# Mutating a nanobody against dihydroneopterin aldolase

The target, dihydroneopterin aldolase: MSISVGLDDYLVHGIHGFYDREHNKPQPFNISVRVDLSSSAEDGQLGSTVDYAKLQEAIDNVVLHSSPTRLLETMAQRISEQIQDSENVKTVFVRIEKPEAPLPHPGGLPYIEYTWNR

The starting nanobody, numbered sequentially rather than by an antibody scheme: QVQLQESGGGLVQPGGSLRLSCAASGSTSNLEFMGWYRQAPGKQREQVATINRAGYGYYADSVKGRFTISRDNAKNTVYLQMNSLKPEDTAVYYCNAYWTVRGGRLDESWGQGTQVTVSS

Computed backbone of the complex, before any changes:
Amino acid sequence: MSISVGLDDYLVHGIHGFYDREHNKPQPFNISVRVDLSSSAEDGQLGSTVDYAKLQEAIDNVVLHSSPTRLLETMAQRISEQIQDSENVKTVFVRIEKPEAPLPHPGGLPYIEYTWNR
Amino acid sequence: QVQLQESGGGLVQPGGSLRLSCAASGSTSNLEFMGWYRQAPGKQREQVATINRAGYGYYADSVKGRFTISRDNAKNTVYLQMNSLKPEDTAVYYCNAYWTVRGGRLDESWGQGTQVTVSS
């Protein structure tokens, strides 16, 4: 038996991006995280699970409260690093969507997906 | 509800310095970003510098190396130290702030602006 804990579609604004014009004001990032655990969740075993509030805090720390990044994969890696330190974490999956990214034509949703495995 | 009050503008000769201040009041617990924008006559408003809560800043290329943004979170105040001023820096300088509201949306507020004039 395996358990996953996640947070989907957390919208947060930050000043990140490769192009200088992306640094003019905060832009939205829609971020989802899933964490796969090495042990089953049992009632009363708080040390065997990841608090979903910690997932939100990891995202806030990277997007809102730390140095700006140029690449989405760097942002995702830093979020994963905030989560990886719990011993029971086997996998961290991070998806970052960038809905206001400049594209040549209207439409489309740029994103990256990042996976870390122990 | 965040109100912003700029100060420190004025007339200065080329090569001179000014320090702008902007104090935020009201519901200031969630001020994620503060910054400075400027608008010269006949031009679009442009970003000068923005700073996050942790003190990391972004600068327009035209001001890098000459301007420094900083903030005092305890006073909810952002500063812009402007050195080596040029006539091209003449503009109305606007303070702004962004804060999060419930549901993750970002709201913004703007000051009334302060005039900076660089001329001999």

All structures and binding effects here come from computation, not experiment.

## 1. Positions 56 and 98

Q: What happens with Y to P at position 56 in CDR2 and Y to G at position 98 in CDR3?

A: Predicted binding is greatly reduced, with no reliable pose. In the starting design, our first template, Y56 lies against the target's S66–P68 loop and Y98 against its P26. Losing both rings probably removes too much contact surface.

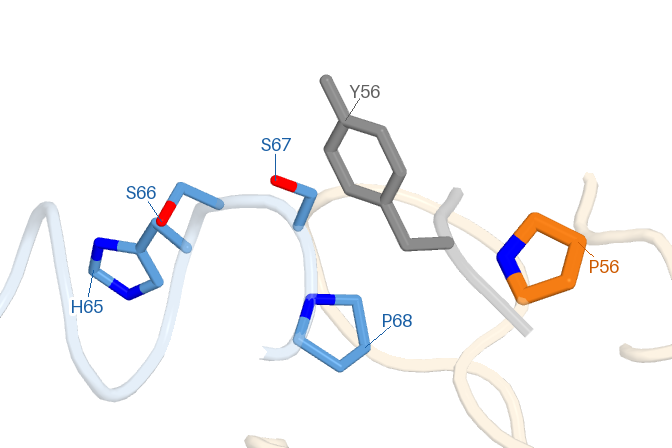
Y to P at position 56, overlaid on the template's pose near target H65–P68, with the old side chain gray, the new one orange and the target blue. Dashes in these pictures mark polar contacts in a single prediction; the description keeps to bonds found in a majority of the models.

## 2. Positions 104 and 106

Q: How does CDR3 take G to L at position 104 and L to R at position 106?

A: Computed binding drops sharply, and the pose is uncertain. The template's G104 grazes target L11 and H13, while L106 rests on target H13 and P26. Charged arginine may suit those rings poorly, though either mutation could be responsible.

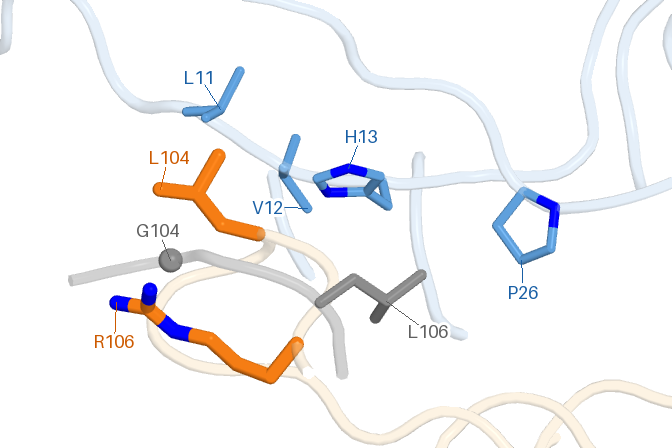
G to L at position 104 and L to R at position 106, overlaid on the template's pose near target L11–H13 and P26.

## 3. Positions 104 and 106

Q: What about G to N at position 104 with L to T at position 106?

A: This mutant also scores far below the template and cannot be placed reliably. Threonine, shorter and more polar than leucine, may cover target H13 and P26 poorly. Asparagine's part remains unknown.

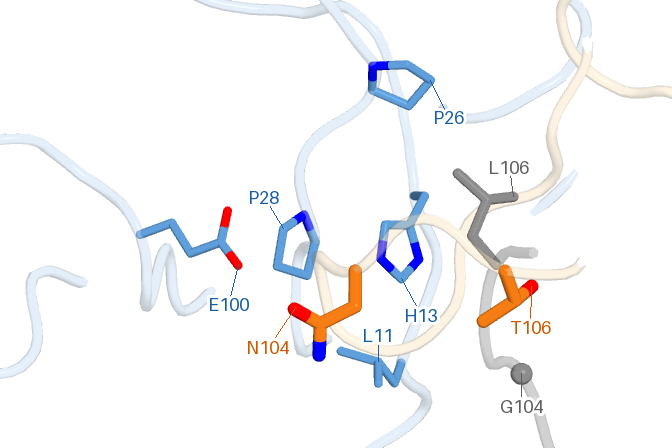
G to N at position 104 and L to T at position 106, overlaid on the template's pose near target L11, H13 and P26.

## 4. Positions 58 and 98

Q: What follows from Y to L at position 58 in CDR2 and Y to D at position 98?

A: The pair is predicted to weaken binding severely, leaving no dependable pose. The template's Y58 contacts target I15, H23 and P68 and hydrogen-bonds to the I15 backbone. Leucine cannot make that bond, and aspartate is a poor substitute for a ring against target P26.

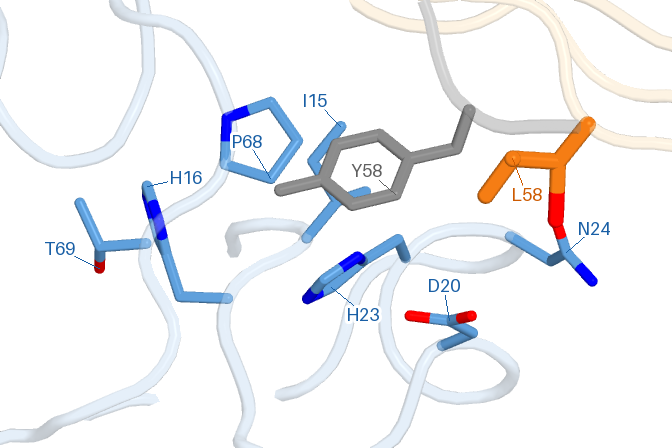
Y to L at position 58, near target I15, H23 and P68.

## 5. Positions 50 and 56

Q: How does CDR2 respond to T to L at position 50 and Y to W at position 56?

A: Predicted binding is improved, and this mutant becomes the template. L50 keeps threonine's contact with target I15 and also reaches K25, while W56 covers the same S66–P68 loop as tyrosine. Extra nonpolar surface at either position may explain the gain.

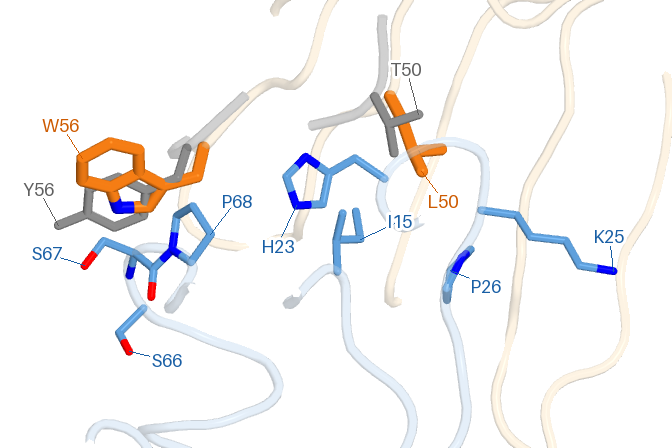
T to L at position 50 and Y to W at position 56, near target I15, K25 and S66–P68.

## 6. Positions 33, 53 and 58

Q: What comes of F to Y at position 33 in CDR1, R to S at position 53 in CDR2 and Y to I at position 58?

A: Computed binding goes up, and all three are carried forward. Y33 keeps phenylalanine's contacts with target H13, I15, P26 and L64, adding G14 and a hydrogen bond to the H13 backbone. S53 hydrogen-bonds to target H65, which arginine only leaned on, while the binder's E32 loses its bond there.

I58 retains only target I15, so tyrosine's backbone bond is evidently dispensable in this combination. Target K25 now meets the binder's Y98 instead of L50.

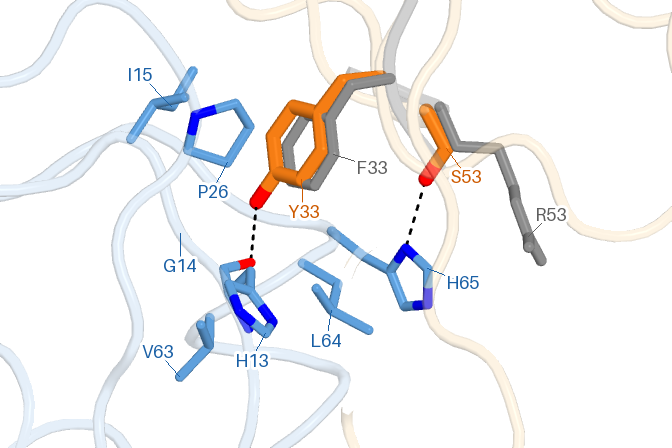
F to Y at position 33 and R to S at position 53, near target H13, I15, L64 and H65.

## 7. Positions 32, 33 and 98

Q: What if we combine E to Y at position 32 in CDR1, Y to V at position 33 and Y to E at position 98?

A: Affinity is expected to fall steeply, and no clear pose emerges. The template's E32 touches target L64, Y33 spans the H13 strand and L64 helix, and Y98 meets K25 and P26. Valine and glutamate probably cannot replace those rings.

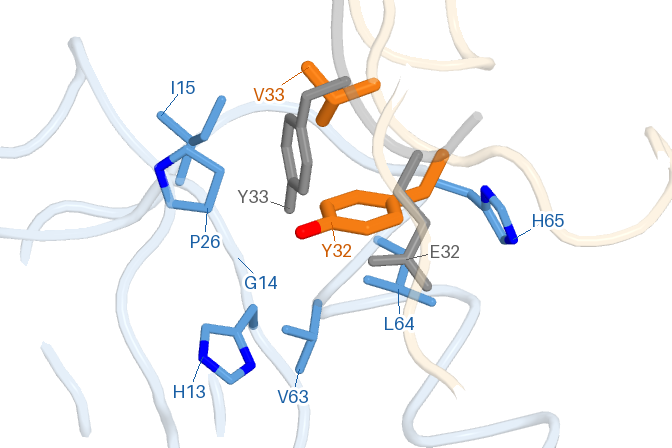
E to Y at position 32 and Y to V at position 33, near target H13, I15 and L64.

## 8. Positions 32, 98 and 100

Q: How do E to Q at position 32, Y to F at position 98 and T to V at position 100 in CDR3 fare?

A: The mutant scores below the template. Q32 still touches target L64, and F98 still meets K25 and P26. V100 loses threonine's faint contact with target H13. Such small differences do not clearly explain the decline.

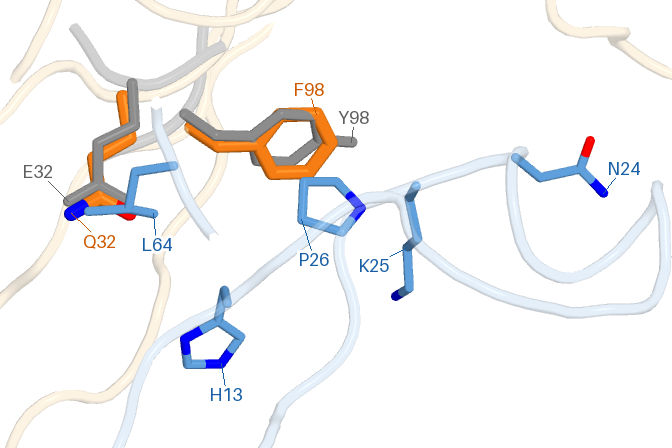
E to Q at position 32 and Y to F at position 98, near target K25, P26 and L64.

## 9. Positions 33, 52 and 106

Q: What results from Y to F at position 33, N to Y at position 52 in CDR2 and L to G at position 106?

A: Predicted binding is much reduced, with no trustworthy pose. Phenylalanine served at position 33 earlier, so suspicion falls on the other mutations. Tyrosine may be too bulky where N52 hydrogen-bonds to the backbone of target L64 and S66, and glycine offers no side chain to H13 and P26.

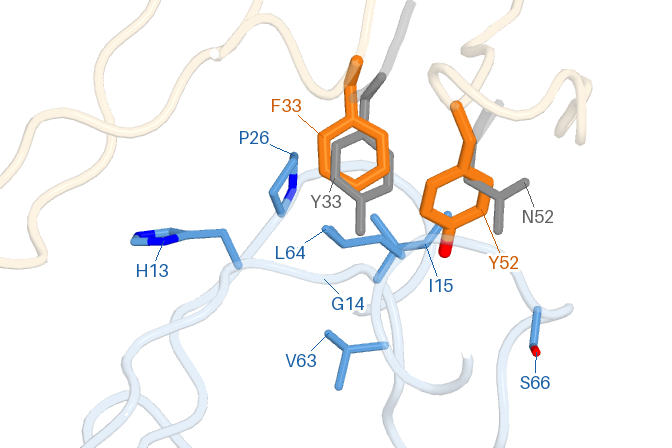
Y to F at position 33 and N to Y at position 52, near target H13, L64 and S66.

## 10. Positions 33, 53 and 106

Q: What do Y to I at position 33, S to K at position 53 and L to Y at position 106 do?

A: They are expected to reduce affinity. I33 keeps target G14, I15 and P26 but loses L64 and H13, including the backbone bond. K53 only brushes target L64 and H65, leaving the binder's E32 to bond with H65. Y106 trades target P26 for V12. Any of these losses could contribute.

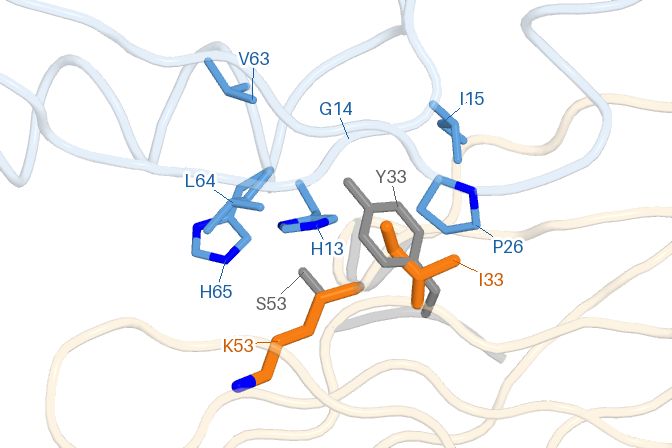
Y to I at position 33 and S to K at position 53, near target H13, I15, L64 and H65.

## 11. Positions 52, 56 and 106

Q: And N to V at position 52, W to M at position 56 and L to Y at position 106?

A: Computed binding goes far down, and placement is unreliable. Mutant 10 held a pose with Y106, which points toward CDR2. Valine cannot reproduce asparagine's bonds to the target backbone, and methionine offers no flat face to the S66–P68 loop.

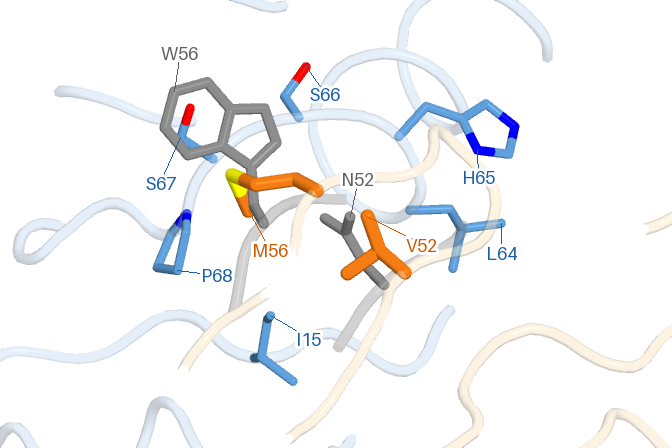
N to V at position 52 and W to M at position 56, near target L64–P68.

## 12. Positions 50, 98 and 106

Q: What is the effect of L to Y at position 50, Y to R at position 98 and L to M at position 106?

A: This mutant scores far below the template, without a convincing pose. All three original side chains touch target P26, so that cluster may be disrupted. Tyrosine could crowd target I15, and arginine could repel K25.

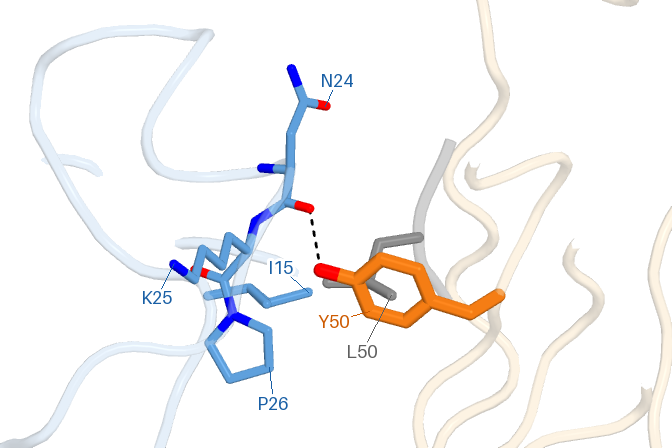
L to Y at position 50, near target I15, K25 and P26.

## 13. Positions 31, 56 and 104

Q: What about L to I at position 31 in CDR1, W to Y at position 56 and G to P at position 104?

A: Together they are predicted to strengthen binding, giving a new template. Position 31 has no lasting target contact either way. Y56 trades target P68 for H65, and the bond to H65 passes from the binder's S53 to E32.

P104, like glycine, only skims target L11 and H13, but the binder's V101 gains hydrogen bonds to H13, including a backbone pairing. Proline may stiffen CDR3 in a suitable shape, though its effect is not isolated.

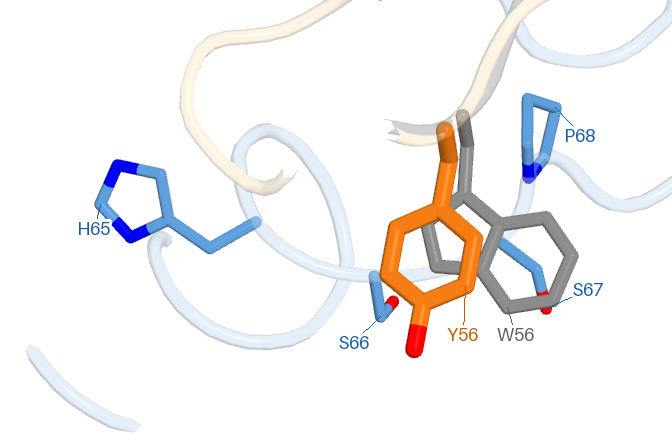
W to Y at position 56, near target H65–P68.

## 14. Positions 52 and 58

Q: How do N to D at position 52 and I to Q at position 58 compare with the template?

A: Predicted binding is greatly reduced, and the pose moves. Aspartate lacks asparagine's hydrogen-bond donor, and D52 loses the bonds to target L64 and S66. Q58 leaves target I15, F18 and P68 to bond with the L64 backbone. New contacts, including a salt bridge from binder E108 to target K25, apparently cannot compensate.

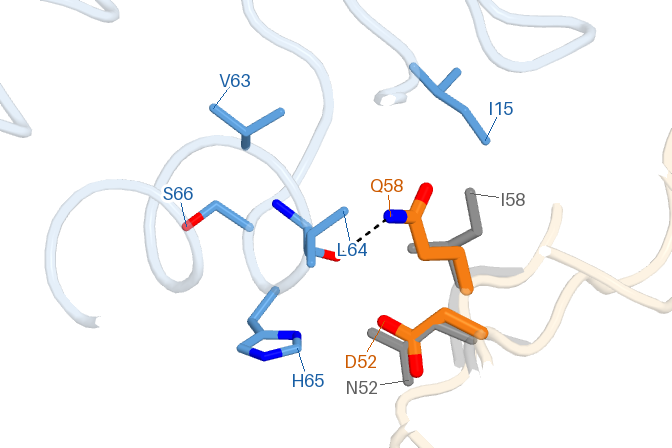
N to D at position 52 and I to Q at position 58, with the old binder overlaid on the new pose near target I15 and V63–S66.

## 15. Positions 56 and 98

Q: What happens with Y to F at position 56 and Y to L at position 98?

A: Computed binding goes down. F56 preserves the contacts with target H65–S67, whereas L98 keeps P26 but loses K25. Leucine's shorter reach is a plausible cause, though the missing hydroxyl at position 56 may matter too.

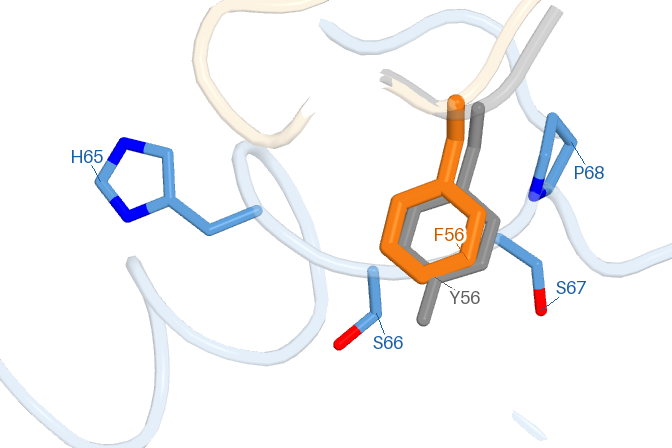
Y to F at position 56, near target H65–P68.

## 16. Positions 52 and 103

Q: What follows from N to M at position 52 and G to S at position 103 in CDR3?

A: Affinity is expected to drop sharply, and the pose is undetermined. Methionine cannot supply N52's bonds to target L64 and S66. The template's G103 pairs backbone to backbone with target L11, possibly in a shape that serine disfavors.

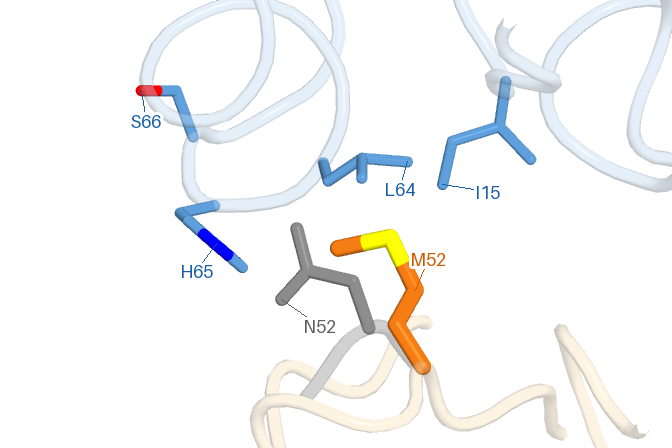
N to M at position 52, near target I15 and L64–S66.

## What the predictions favor

Mutant 13 is the best design, with a confidently modelled interface and predicted binding far above the start. It carries I31, Y33, L50, S53, I58 and P104, with Y56 restored.

Its sequence: QVQLQESGGGLVQPGGSLRLSCAASGSTSNIEYMGWYRQAPGKQREQVALINSAGYGIYADSVKGRFTISRDNAKNTVYLQMNSLKPEDTAVYYCNAYWTVRGPRLDESWGQGTQVTVSS

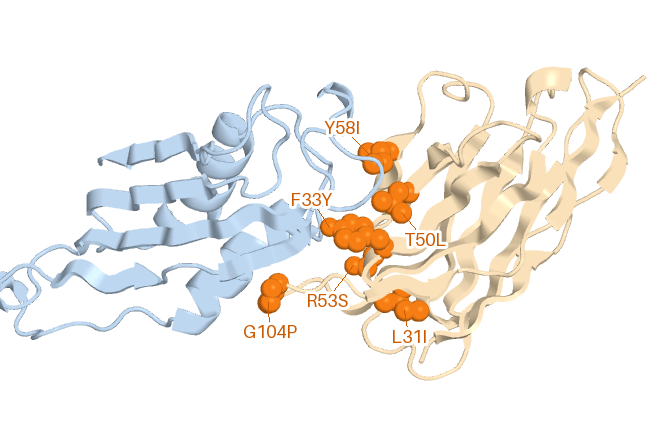
The final complex, with the target pale blue, the binder pale orange and side chains that differ from the start as orange spheres.

The predictions favor hydrogen bonds to the target's backbone: binder Y33 and V101 to H13, G103 to L11, N52 to L64 and S66, and framework Y37 and Q47 to N24. Binder R102 adds a salt bridge to target D60.

Around these, they favor tyrosine at position 98 and leucines at 50 and 106 against target P26, isoleucine at 58 against I15, F18 and P68, and tyrosine or tryptophan at 56 along the S66 loop.

They argue against replacing binder N52, Y98 or L106, or losing the ring at position 33 or 56. Every such mutant scores lower, although each carries other mutations too, so these preferences remain inferences.